Designing a minibinder against an OmpH family protein

The target is an OmpH family outer membrane protein from a Vulcanimicrobiota bacterium.

Target sequence: MKRYTHILLFVCSAALAGCMSRSPIGLVDVQRIVSNWPEYQGYQNQLLSEERSIESRRESSARKQRAAFALQRKYSQVTDKLSQQIRDAAGKIASQRQLKLVLTREGIGYGGVDITGDVEKALNITEKATPTPGT

Starting binder sequence: SKEEKIIKTADLMLDLLEEAAKESPDIEEEYNNLKVSALNTFAEENYDKELGEKLFKKFKKKIKGVSPKDDKKYKKSSGFILVVVQ

Modelled complex:
């Protein structure tokens, strides 16, 4: 167990020593990943279905609000879990490519190395983007 | 400690964002706004409002480029920190 503590210290030291030689920032398009991720889509559909169920109940507004809050908390726990999977995959890929920092790509048009495809591959996510407009 | 590691990681991340901002003058303001988003991310991931306040206080000088005028732009910033490479 003591050996893993030294690994964290190495990261801090190595990053300081290397940051002046290059500015290797990786970018990950999380919106693209989640839109092609069946597990995330499944949870999102489940959330929408449960929200609709709560709205249709013959209950007081206070009971519906409590149910909605509990649902939102459940959804947050699931998305945190999926976010950790993305971070773990991105960390491995960034290490392999000698990147020092990985950011979400949303809204940034330039700079950095786009590793979204590599992350999708590591998570076994197949892009289903077809150019057909009438899907 | 966990707090000390988070502070060191935040310091490194802010320095990397400053270097990225210098290298990409067309989007320098977006990288500077990411500095604030990055500190918020560390606070939210640890569910520790007190840590968030400490980070903003400690790194006030490094986030000085983010002004109240940019508040709407900051809220629309997409750059969240996923990983600092170990």
């Amino acid at each position: 167990m003591k050996r893993y503590t030294h690994i964290l210290l190495f990261v801090c030291s190595a990053a300081l020593a290397g940051c002046m030689s290059r500015s290797p920032i990786g970018l990950v398009d999380v919106q693209r990943i989640v839109s092609n991720w069946p597990e995330y889509q499944g949870y999102q559909n489940q959330l929408l279905s449960e929200e609709r169920s709560i709205e249709s109940r013959r209950e007081s507004s206070a009971r519906k609000q409590r149910a909605a809050f509990a649902l939102q908390r459940k959804y947050s726990q699931v998305t945190d879990k999926l976010s950790q999977q993305i971070r773990d995959a991105a960390g491995k890929i960034a290490s392999q490519r000698q990147l020092k920092l990985v950011l979400t790509r949303e809204g940034i048009g330039y700079g950095g190395v786009d590793i979204t495809g590599d992350v999708e591959k590591a998570l076994n996510i197949t892009e289903k983007a077809t150019p057909t407009p009438g899907t | 400690s966990k707090e000390e590691k988070i502070i060191k990681t935040a310091d490194l991340m802010l320095d990397l964002l400053e270097e990225a901002a210098k290298e990409s003058p067309d989007i320098e303001e977006e990288y500077n706004n990411l500095k604030v988003s990055a500190l918020n991310t560390f606070a939210e991931e640890n569910y520790d409002k007190e840590l968030g306040e400490k980070l903003f206080k400690k790194f006030k000088k490094k986030i000085k480029g983010v002004s109240p005028k940019d508040d709407k732009k900051y809220k629309k910033s997409s750059g969240f920190i996923l990983v600092v490479v170990q």

Every structure and outcome here comes from a model's predictions, not from experiment.

Problem: The first round changes L to I at position 34, in the binder's second helix. How does it compare with the starting design?

Solution: Predicted affinity is about the same. Neither version settles into a reliable pose on the target, so there are no contacts to compare. The starting design remains the parent, the design on which the next substitution is made.

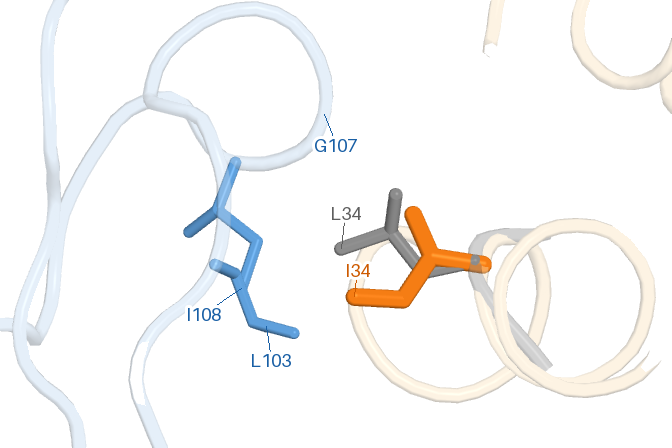
L to I at position 34 near target L103, G107 and I108, with the old side chain gray, the new one orange and target residues blue. These views use one predicted model apiece and draw its polar contacts as dashes; a bond that most other predictions lack is treated as absent in the text.

Problem: What follows from L to V at position 82, in the binder's strand?

Solution: The predicted effect is positive. A credible pose appears, with V82 resting against L103 in a target strand. Valine's branched side chain favors an extended backbone, which may help the binder's strand line up with the target's. V82 is carried forward.

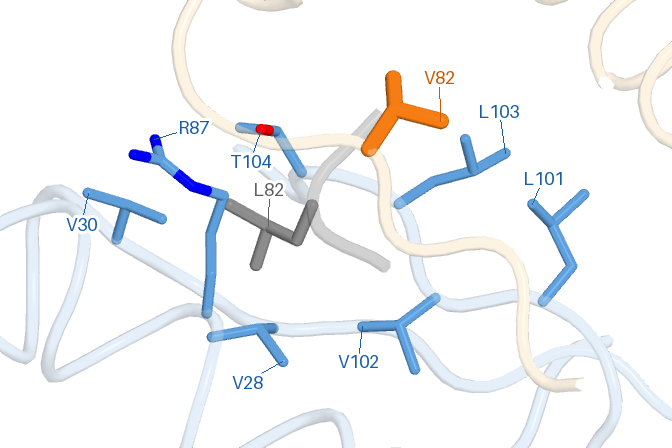
L to V at position 82, with target L101, V102, L103 and T104.

Problem: The binder's second helix takes T to Q at position 41. What happens?

Solution: This substitution is predicted to diminish binding. T41 has no consistent contact with the target, yet with the longer glutamine the complex can no longer be modelled with confidence. The contacts do not explain why. The parent keeps T41.

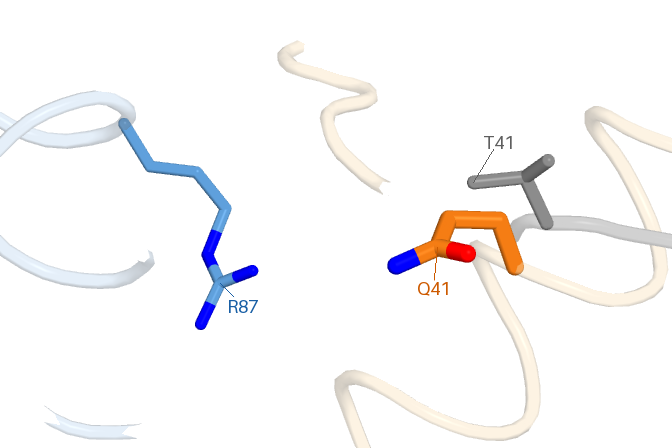
T to Q at position 41, with target R87.

Problem: How does Y to D at position 74, in a binder loop, fare?

Solution: Predicted affinity is lower. Y74 has no lasting hold on the target, but the aspartate variant loses its defined pose. Trading an aromatic ring for a small charged group may unsettle the binder itself, though the contacts cannot show this. Y74 stays.

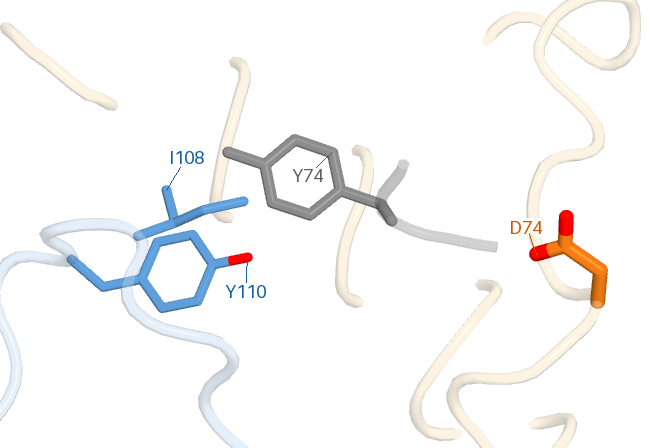
Y to D at position 74, laid onto the parent's pose, with target I108 and Y110.

Problem: Another binder loop receives I to H at position 27. What is the result?

Solution: The change is predicted to boost binding. Both side chains lie against Y110 in a target loop, but the pose shifts. Binder Y31 leaves target I25 and hydrogen bonds to the backbone of Y110, while binder F80 meets target E106. Histidine's flat, polar ring may be a better partner for the tyrosine. H27 joins the parent.

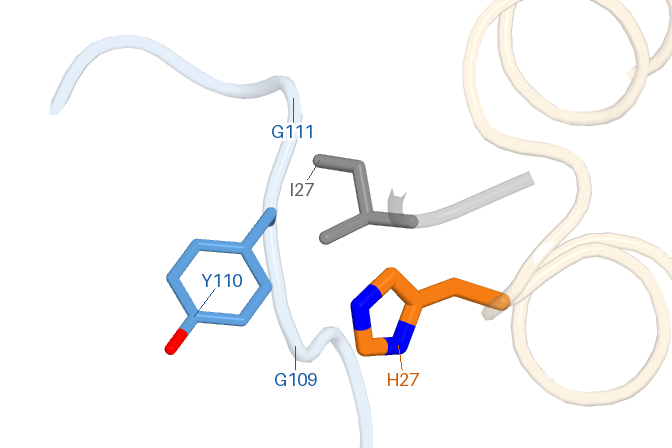
I to H at position 27, with target G109, Y110 and G111.

Problem: What does F to I at position 80, just before the binder's strand, do?

Solution: Its predicted effect is negative. F80 contacts target T104 and E106, whereas I80 reaches only T104. In the shifted pose, binder L34 gains contact with target G107. Binder I81 now leans on T104 but loses a hydrogen bond from its own backbone to that residue, a plausible cause of the decline. F80 is retained.

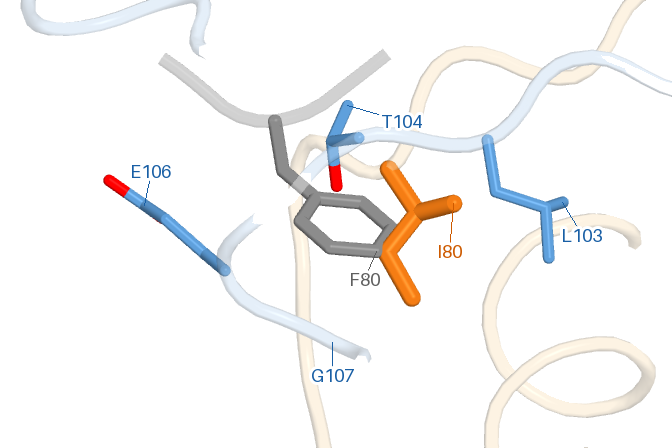
F to I at position 80, with target L103, T104, E106 and G107.

Problem: This round makes L to M at position 34, in the binder's second helix. How does it compare?

Solution: Predicted affinity is higher. L34 sits against target E106 and I108, and M34 against G107 and I108. The pose moves, costing binder G79 its backbone hydrogen bond to target T104 and binder F80 its contact with E106. Flexible, unbranched methionine may fit this target loop well enough to outweigh those losses. M34 is kept.

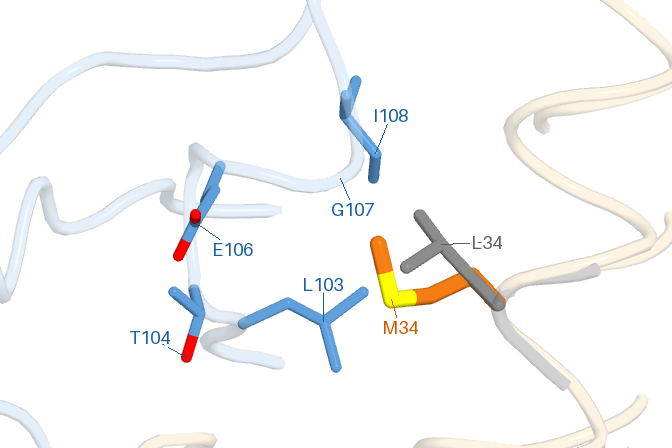
L to M at position 34, with target L103, T104, E106, G107 and I108.

Problem: The binder takes M to W at position 13, H to I at position 27, Y to T at position 31 and V to Q at position 83. What is their joint effect?

Solution: The predicted effect is strongly negative, and no dependable pose remains. In the parent, M13 in the first helix lies on target L101, H27 on target Y110, and Y31 touches target I108 while hydrogen bonding to the Y110 backbone. Binder V83 contacts target R87 and pairs its backbone with target V102. Disturbing these anchors together probably overwhelms the interface, but no single substitution can be blamed. All are discarded.

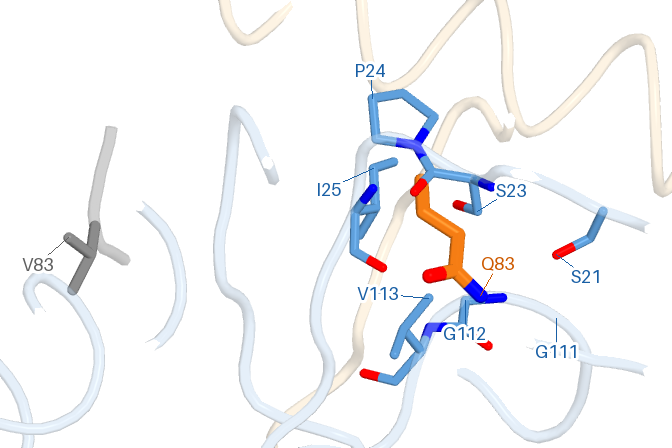
V to Q at position 83, laid onto the parent's pose, with target P24, I25 and G111.

Problem: What comes of S to P at position 78, in the loop leading to the binder's strand?

Solution: The predicted effect is neutral. S78 makes no persistent contact, while the proline ring rests on target Y40 and T79. Added contact evidently need not improve the prediction, and the parent is unchanged.

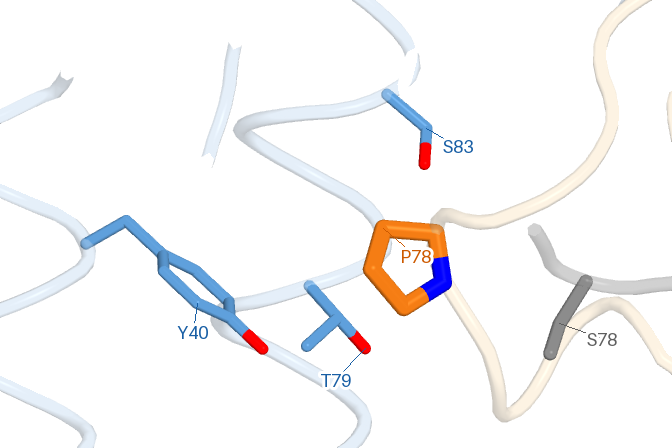
S to P at position 78, with the parent laid onto the new pose beside target Y40, T79 and S83.

Problem: How does the binder respond to F to L at position 42, in its second helix?

Solution: Predicted affinity is lower. Neither residue contacts the target consistently, so the losses lie elsewhere. Binder E30 loses a hydrogen bond to the backbone of target G109, binder Y31 leaves target I108, and binder I81 leaves target V28. The larger ring may support the fold that presents these residues. F42 stays.

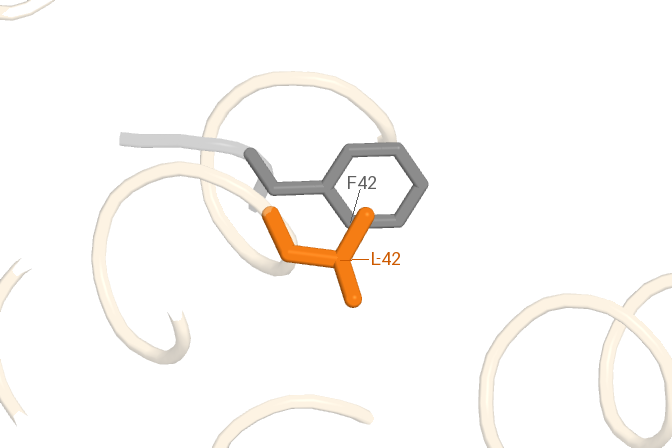
F to L at position 42, with no target residue close enough to be drawn.

Problem: This round combines L to V at position 16, E to D at position 45, G to N at position 79 and F to T at position 80. How does the binder fare?

Solution: Together they are predicted to boost binding. In the first helix, V16 keeps leucine's contacts with target K100 and L101 and exchanges P24 for I25. In the second, D45 preserves the salt bridge to target R87 without glutamate's packing. Where G79 only brushes target V30 and T104, N79 hydrogen bonds to target Q31. T80 merely grazes target T104, giving up phenylalanine's hold on L103 and T104. The new hydrogen bond may help, but the credit cannot be divided. The whole set is carried forward.

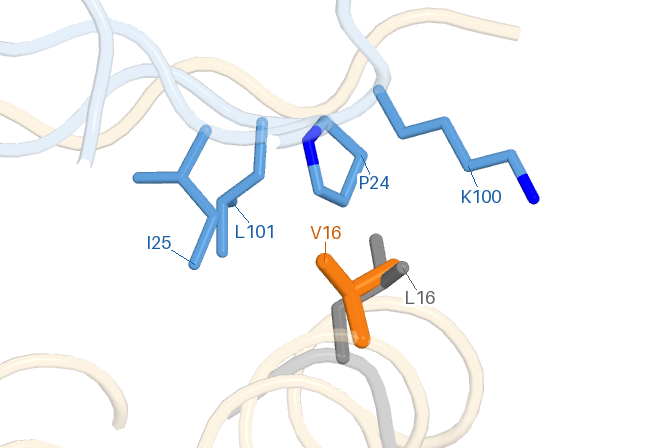
L to V at position 16, with target P24, I25, K100 and L101.

Problem: What is the effect of S to D at position 24, in the loop after the binder's first helix?

Solution: Predicted affinity is far lower. S24 lies against target Y110, but D24 makes no stable contact. Binder Y31 loses both target I108 and its hydrogen bond to the Y110 backbone. Binder V16 trades target I25 for P24, and binder E30 picks up Y110. The likely problem is that the grip on this target loop loosens with no new hydrogen bond in exchange. The parent keeps S24.

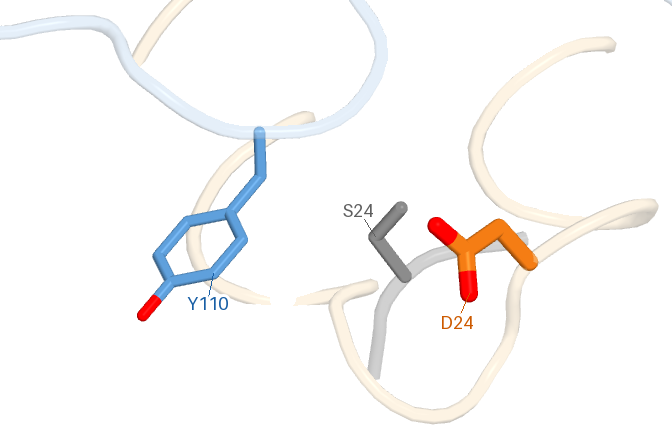
S to D at position 24, with target Y110.

Problem: What happens with D to E at position 45, in the binder's second helix?

Solution: Predicted binding is essentially unchanged. Either acid forms a salt bridge with target R87, and the longer glutamate also packs against it. Binder V16 gains target P24, while binder M34 loses target G107. Side-chain length seems to matter little here, and D45 remains.

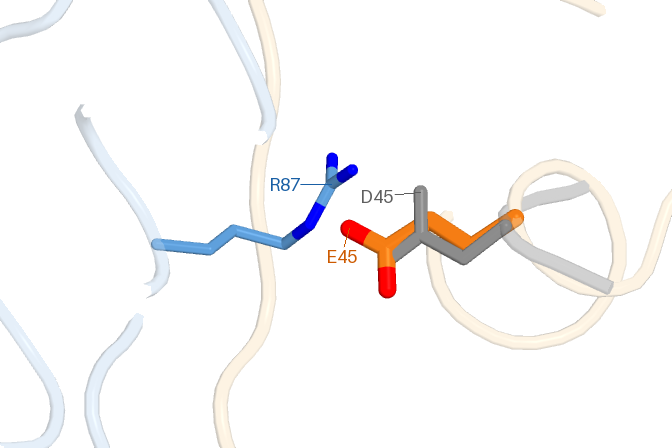
D to E at position 45, with target R87.

Problem: The binder receives S to D at position 24, T to Q at position 41, D to Q at position 45 and N to S at position 79. What is the outcome?

Solution: The combined predicted effect is positive. D24 keeps serine's contact with target Y110 and adds a hydrogen bond. Unlike T41, Q41 reaches target T104, lying against it and hydrogen bonding to its backbone. Q45 gives up the salt bridge and only skims target R87. S79 loses the bond to target Q31 and lightly touches target V30, Y40 and T104.

Elsewhere, binder H27 hydrogen bonds to Y110, binder E30 packs against it, and binder L17 replaces V16 on target I25. Binder Y31 loses target I108 and its bond to the Y110 backbone. The new hydrogen bonds plausibly outweigh the losses. D24 and Q41 each lowered predicted affinity alone in earlier parents, so their value appears to depend on context, and no one substitution earns the credit. All enter the parent.

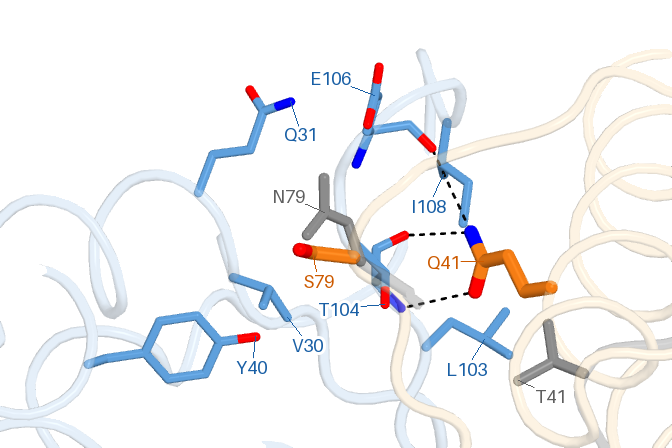
N to S at position 79 and T to Q at position 41, with target V30, Q31, Y40 and T104.

Problem: How does Y to W at position 31, in the binder's second helix, compare?

Solution: Predicted affinity holds roughly steady. Tryptophan keeps tyrosine's contact with target Y110 and extends to target I25 and G111. The site seems to accept either aromatic ring without rewarding extra bulk. Y31 is retained.

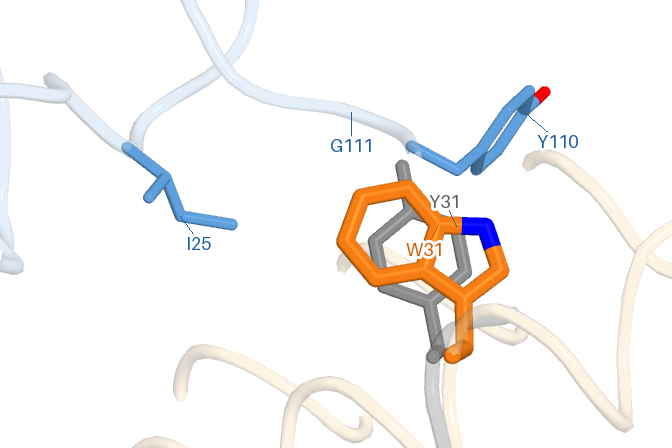
Y to W at position 31, with target I25, Y110 and G111.

Problem: What follows from V to A at position 83, in the binder's strand?

Solution: It is predicted to diminish binding. A83 still touches target R87 but loses valine's packing and backbone pairing with target V102. As the pose shifts, binder I81 loses its hydrogen bonds to target T104, and binder V82 leaves target L103. Alanine is smaller and less inclined to form strands, which probably loosens the whole pairing. V83 stays.

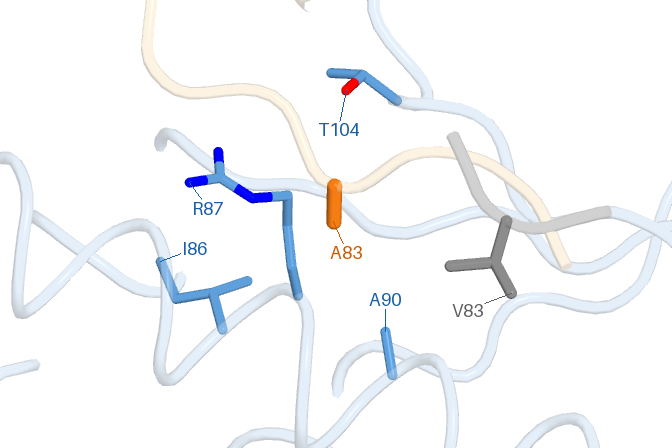
V to A at position 83, with the parent laid onto the new pose beside target I86, R87, A90 and T104.

Problem: What does E to R at position 30, in the binder's second helix, do?

Solution: The predicted effect is negative. Both residues lie against target Y110, but with arginine, binder D24 loses its hold on Y110 and binder H27 loses its hydrogen bond to it. The long, positive side chain may draw the aspartate away or crowd the site. E30 is kept.

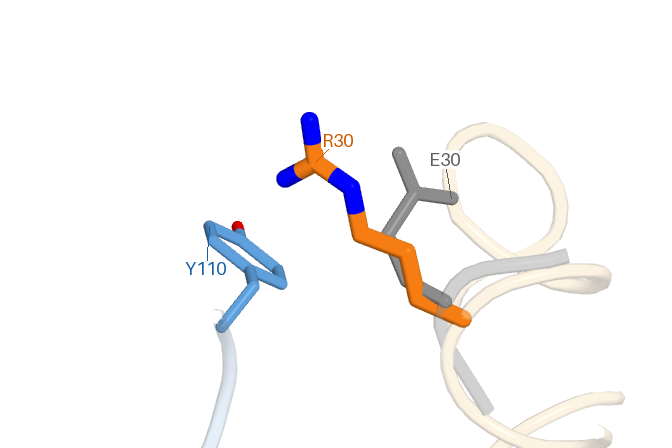
E to R at position 30, with target Y110.

The best design overall is the parent formed when D24, Q41, Q45 and S79 enter together. Its predicted affinity is far higher than that of the starting design, and its interface is modelled with confidence.

Final binder sequence: SKEEKIIKTADLMLDVLEEAAKEDPDHEEEYNNMKVSALNQFAEQNYDKELGEKLFKKFKKKIKGVSPKDDKKYKKSSSTIVVVVQ

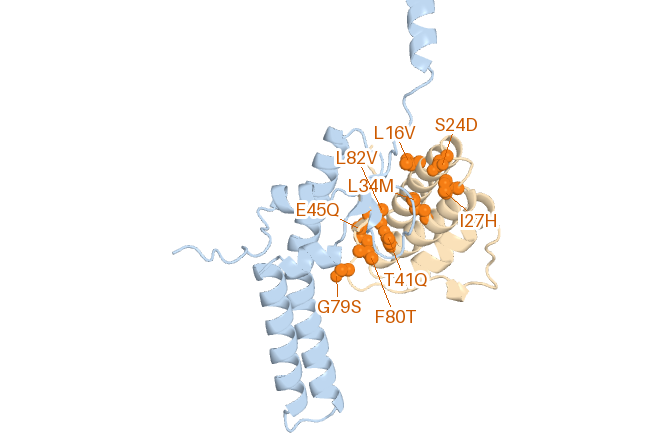
The final complex, with the target pale blue, the binder pale orange and side chains that differ from the start as orange spheres.

The predictions favor a binder strand that pairs with the target's backbone, through binder I81 with target T104, V83 with V102, and V85, just past the strand, with K100. Branched hydrophobic side chains suit this stretch: I81 sits among target V28, V30, I86 and R87, and V82 covers target L103.

Beside the strand, the models favor nonpolar helix faces. Binder M13, V16, L17 and A20 together cover target P24, I25, K100 and L101. Flexible binder M34 spans target I25, L103, I108 and G111, with binder A38 also on L103.

Polar groups complete the predicted interface. Target Y110 takes hydrogen bonds from binder D24 and H27, and packing from binder E30 and an aromatic residue at 31. Binder S37 and Q41 bond to the backbones of target G107 and T104, and binder Y47 to target D80. A salt bridge to target R87 appears dispensable.

The predictions argue against alanine at binder position 83, arginine at 30 and isoleucine at 80, and against leucine at 42 or aspartate at 74, even though the residues they replace make no consistent contact with the target. They also caution against introducing D24 or Q41 alone, since each is favored only as part of a combination.